Client: The target is an archaeal SCP2 domain-containing protein: MKNLNMGFFGLYLLMSGREAYQQAVRIVEAVKSRADLLKKLEGWERVFQFKPSDADPFYIEVSAGSMKIVEGLHPTPTSTIEASQQDLVSVMKGELDAVKAFFSGRLKVKGNIFATQELNDLLSSTFK

The starting nanobody is: EVQLLESGGGLVQPGGSLRLSCAASGFTLRLYYLSWVRQAPGKGPEWVSGIIGSSGSTYYADSVKGRFTISRDNSKNTLYLQMNSLRAEDTAVYYCAKLNDNDGGANDFEYRGQGTLVTVSS

Consultant: Every structure and outcome here comes from a computed prediction, with nothing measured at the bench.

Client: The first mutant puts methionine in place of the binder's Tyr33 and tyrosine in place of Ala106. How does it fare?

Consultant: It is a predicted gain and becomes the parent, the design that further edits build on. In CDR1, Met33 still lies against target Phe102 and Phe103 but gives up tyrosine's contact with Ile113 and hydrogen bond to Gln117. In CDR3, where alanine only grazes the surface, Tyr106 covers target strand residues Thr80, Glu82, Lys108, Val109 and Lys110, hydrogen bonding to Glu82. That coverage plausibly helps, though neither edit is tested alone.

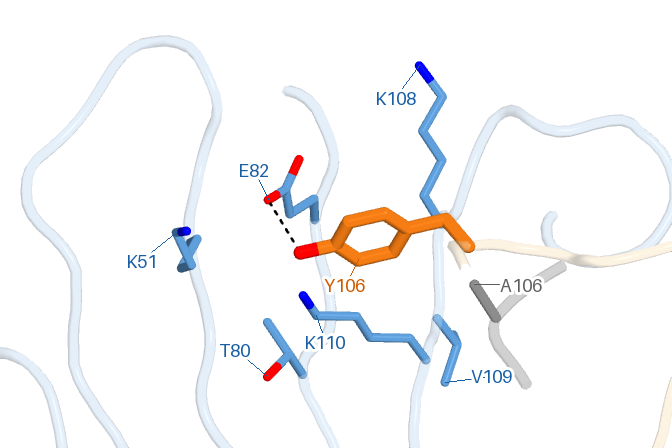
Tyrosine (orange) in place of Ala106 (gray), with target residues including Thr80, Glu82 and Lys110 in blue. Only one of the repeated predictions is pictured each time, with dashes for its possible hydrogen bonds; only those that persist from model to model count as bonds in the text.

Client: What about tyrosine in place of Ile52, in CDR2?

Consultant: Predicted binding is weaker, so the parent stays. Isoleucine touches target Val99 and Phe103; tyrosine keeps Val99 but trades Phe103 for Gln117. A compact aliphatic side chain seems to suit this hydrophobic patch better.

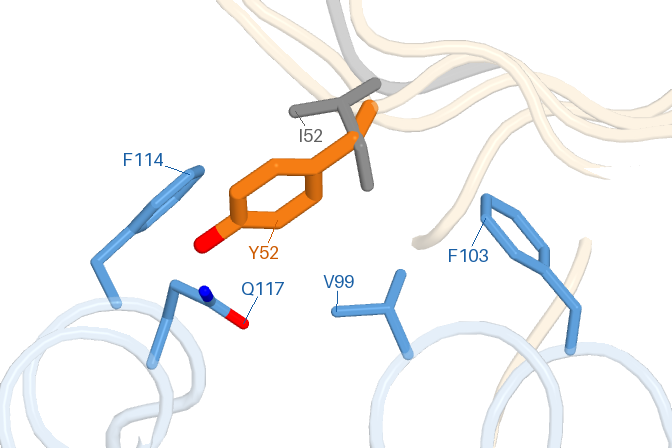
Tyrosine in place of Ile52, near target Val99, Phe103, Phe114 and Gln117.

Client: And alanine in place of Tyr106, with serine in place of Asn107?

Consultant: A large predicted loss, with no reliable placement of the binder. The parent's Asn107 hydrogen bonds to the target backbone at Phe102, Leu107 and Val109. Serine may be too short to do likewise, while alanine removes the neighbouring ring's packing.

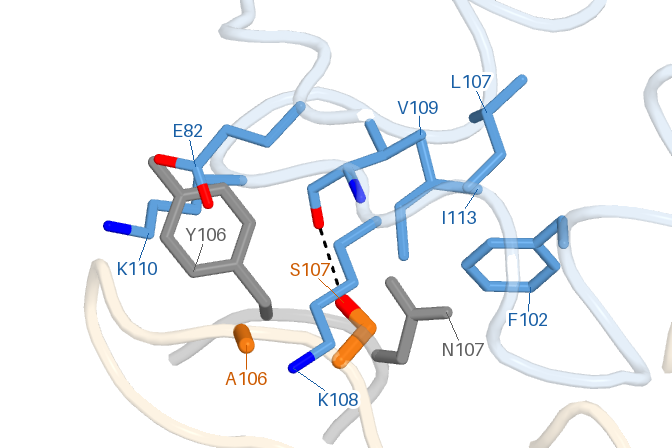
Alanine and serine in place of Tyr106 and Asn107, near target Glu82, Phe102, Leu107 and Val109.

Client: Asparagine in place of Asp101, in CDR3?

Consultant: The modelled interface improves, and the edit is carried forward. Neither residue touches the target consistently, and binder Asn107 even loses its packing against target Lys108, so the contacts don't explain why removing this charge helps.

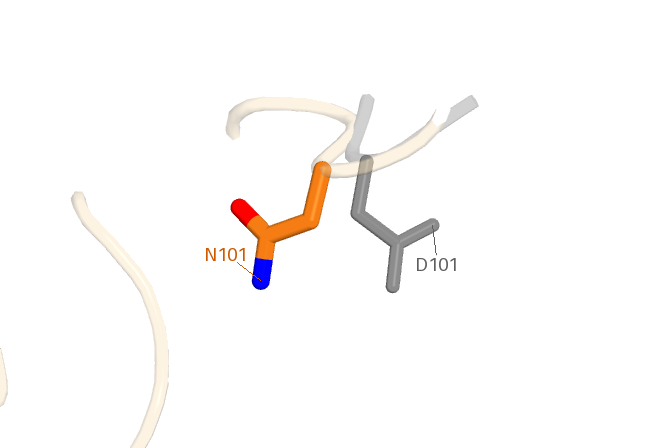
Asparagine in place of Asp101, with no target residue near enough to draw.

Client: Serine in place of Met33, methionine in place of Ile51 and tyrosine in place of Gly105?

Consultant: This mutant badly underperforms in silico, and its pose is uncertain. Binder Ile51 and Gly105 only skim the target in the parent, whereas Met33 rests on target Phe102 and Phe103. Losing that hydrophobic contact or crowding CDR3 could be responsible.

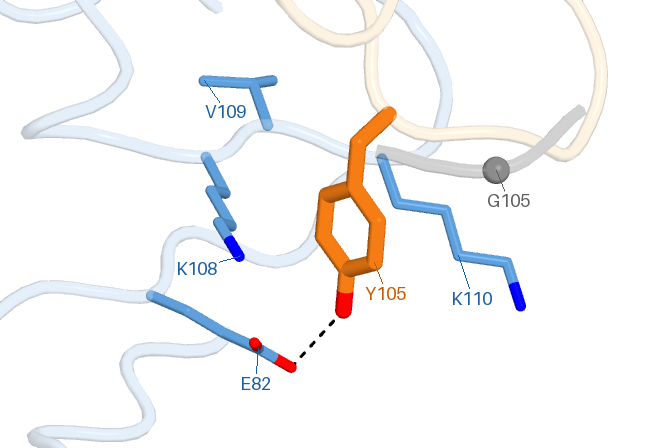
Tyrosine in place of Gly105, near target Glu82, Lys108, Val109 and Lys110.

Client: Methionine in place of Gly50, arginine in place of Tyr106 and valine in place of Asn107?

Consultant: Predicted affinity decreases sharply, leaving no dependable pose. Methionine adds bulk near target Phe103, arginine brings positive charge toward target Lys108 and Lys110, and valine's side chain cannot hydrogen bond. Any of these might contribute.

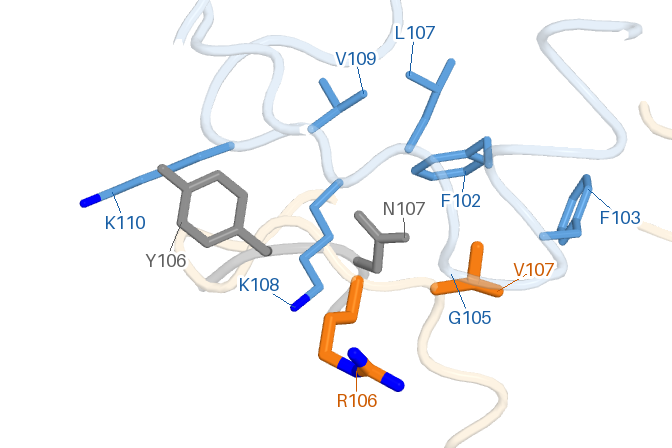
Arginine and valine in place of Tyr106 and Asn107, near target Phe102 and Leu107 through Lys110.

Client: Phenylalanine in place of both Leu34 and Ser35, plus leucine in place of Asn107?

Consultant: The modelled interface deteriorates severely, and the binder has no clear position. In the parent's CDR1, Ser35 touches target Phe103 and Leu34 hardly does. Leucine at 107 resembles asparagine in shape but lacks its amide, a plausible cost that cannot be separated from the added rings.

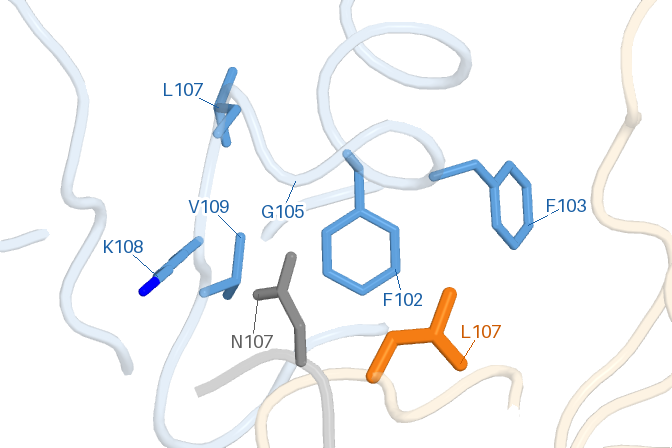
Leucine in place of Asn107, near target Phe102, Leu107 and Val109.

Client: What does phenylalanine in place of Gly50 do alone?

Consultant: It brings a large predicted loss, without a trustworthy pose. This CDR2 glycine sits at the edge of target Phe103, and there is probably no room for a ring.

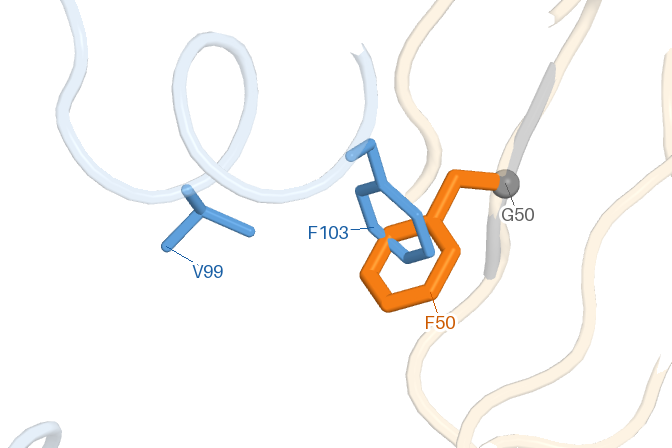
Phenylalanine in place of Gly50, laid onto the parent's pose near target Val99 and Phe103.

Client: Asparagine in place of Ser35?

Consultant: Predicted binding is much weaker. Both residues lie against target Phe103, and binder Asn107 regains contact with target Lys108, so the contacts leave this drop unexplained.

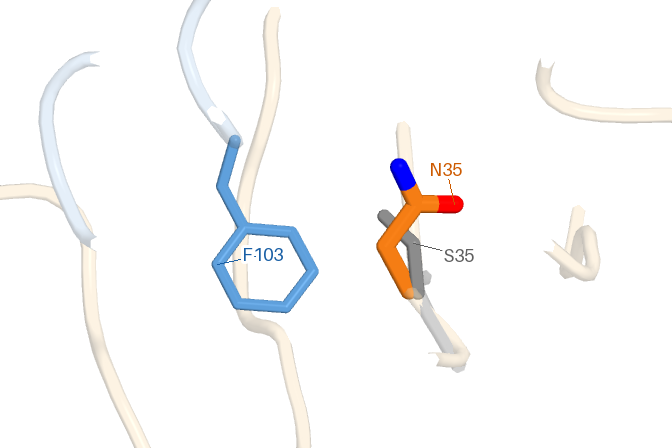
Asparagine in place of Ser35, beside target Phe103.

Client: Glutamate in place of Tyr106?

Consultant: Predicted affinity decreases steeply, and no convincing complex forms. Tyrosine spreads across the target's strands and can donate a hydrogen bond to its Glu82. Glutamate lacks that flat surface and would likely repel the same residue.

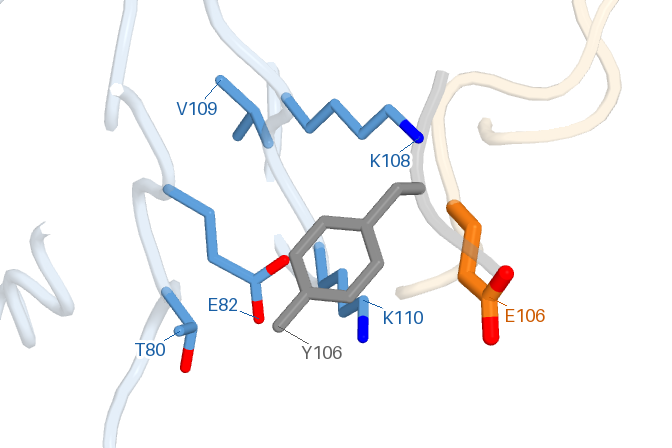
Glutamate in place of Tyr106, near target Thr80, Glu82 and Lys108 through Lys110.

Client: Asparagine in place of Leu99, with histidine in place of Tyr106?

Consultant: The pair heavily underperforms the parent in silico and cannot be placed reliably. Leu99, in CDR3, touches target Phe102 and Ile113, hydrophobic partners that probably suit an amide poorly. Histidine's smaller ring may also cover the strands less well.

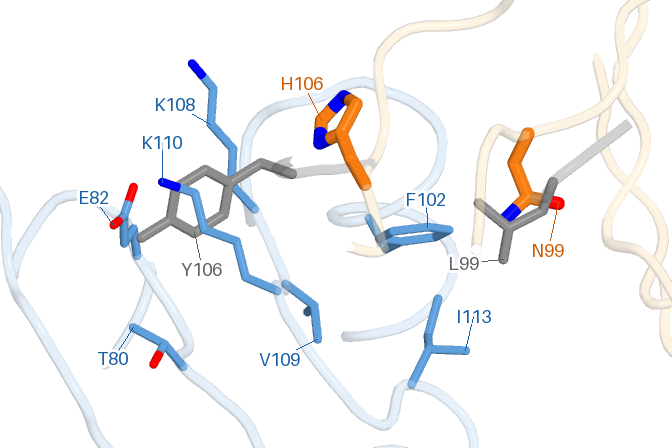
Asparagine and histidine in place of Leu99 and Tyr106, near target Glu82, Phe102, Lys110 and Ile113.

Client: Valine in place of Tyr59, in CDR2?

Consultant: That is a large predicted loss. Tyrosine spans target helix residues Val99, Lys100 and Phe103, while valine reaches only Phe103. Binder Met33 picks up target Ile113, but that apparently cannot replace the ring's reach.

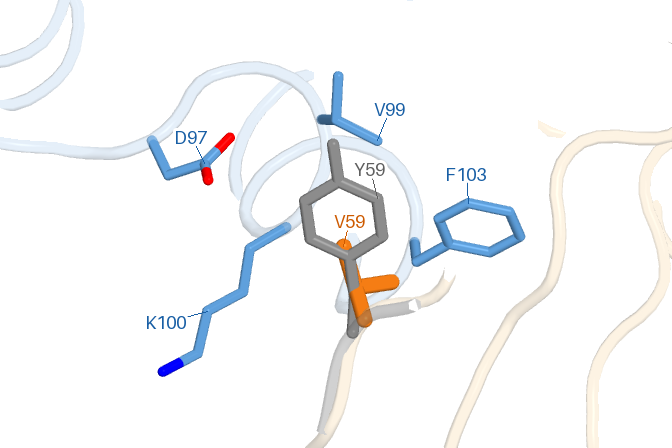
Valine in place of Tyr59, near target Asp97, Val99, Lys100 and Phe103.

Client: Lysine in place of Ser35?

Consultant: Predicted binding is stronger, making this the new parent. Lysine keeps the packing against target Phe103 and adds a hydrogen bond to its backbone, perhaps because a long, flexible chain reaches where serine and asparagine cannot. Binder Asn101 now meets target Phe114, and binder Gly105 and Asn107 hydrogen bond to the backbone of target Gly111. Some packing against target Val99, Ile113 and Thr80 is lost.

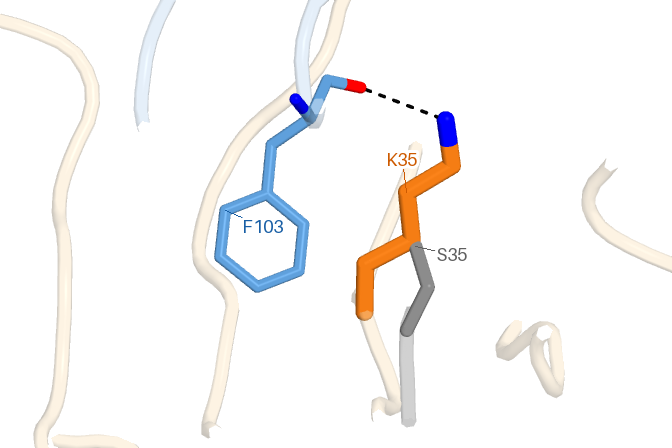
Lysine in place of Ser35, beside target Phe103.

Client: Leucine in place of Met33, and valine in place of both Leu99 and Tyr106?

Consultant: The modelled interface deteriorates greatly. Leu33 retains target Phe102 and Phe103, but binder Val99 scarcely reaches Phe102, and Val106 loses target Glu82 and Lys110. Binder Asn107 also lets go of target Gly111 and Ile113. The short valines look like the cause, though no edit is isolated.

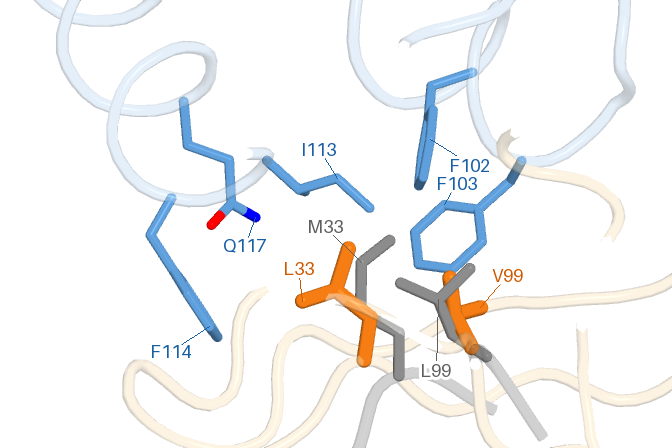
Leucine and valine in place of Met33 and Leu99, near target Phe102, Phe103 and Ile113.

Client: Methionine in place of Ile51, serine in place of Asp103 and glutamate in place of Gly105?

Consultant: Predicted affinity increases, and all three edits are kept. Hydrogen bonding to target Gly111 shifts from binder positions 105 and 107 to the backbones of Asn102 and Ser103, while Met51 and Glu105 only brush the target. Binder Ile52 trades target Phe103 for Val99, binder Leu99 regains target Ile113, and Lys35 loses its hydrogen bond. CDR3 may settle more favorably, but no single edit can take the credit.

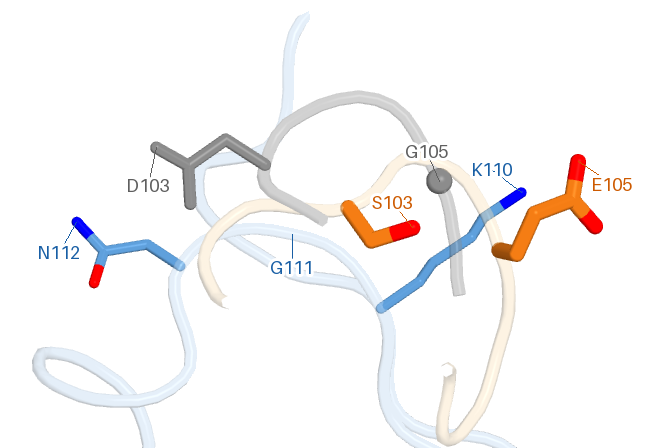
Serine and glutamate in place of Asp103 and Gly105, near target Lys110, Gly111 and Asn112.

Client: Which design ranks highest overall?

Consultant: That last mutant, which far outperforms the start in silico and has a confidently modelled interface. It carries Met33, Lys35, Met51, Asn101, Ser103, Glu105 and Tyr106: EVQLLESGGGLVQPGGSLRLSCAASGFTLRLYMLKWVRQAPGKGPEWVSGMIGSSGSTYYADSVKGRFTISRDNSKNTLYLQMNSLRAEDTAVYYCAKLNNNSGEYNDFEYRGQGTLVTVSS

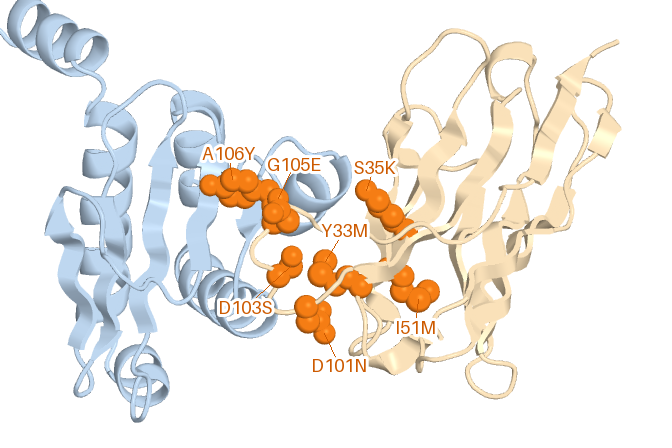
The final complex, with the target pale blue, the binder pale orange and side chains that differ from the start as orange spheres.

Client: So what does this target want from a binder?

Consultant: The predictions favor hydrophobic and aromatic cover for target Phe102 and Phe103, supplied by binder Met33, Trp47, Tyr59, Leu99 and Phe109. Alongside these, binder Ile52 meets target Val99, binder Asp62 forms a salt bridge with target Lys100, and lysine is the preferred residue tried at 35.

In CDR3, they favor tyrosine at 106 across the target's strands, asparagine at 107 bonding to its backbone, asparagine over aspartate at 101, and a loop backbone that pairs with target Gly111. The case for Asn107 rests on its contacts and on combined edits, since it is never replaced alone.

They argue against a bulky ring at binder position 50, tyrosine at 52, asparagine at 35, a short side chain at 59 and an acid at 106. Less certainly, they also disfavor making position 33 or 99 smaller or more polar.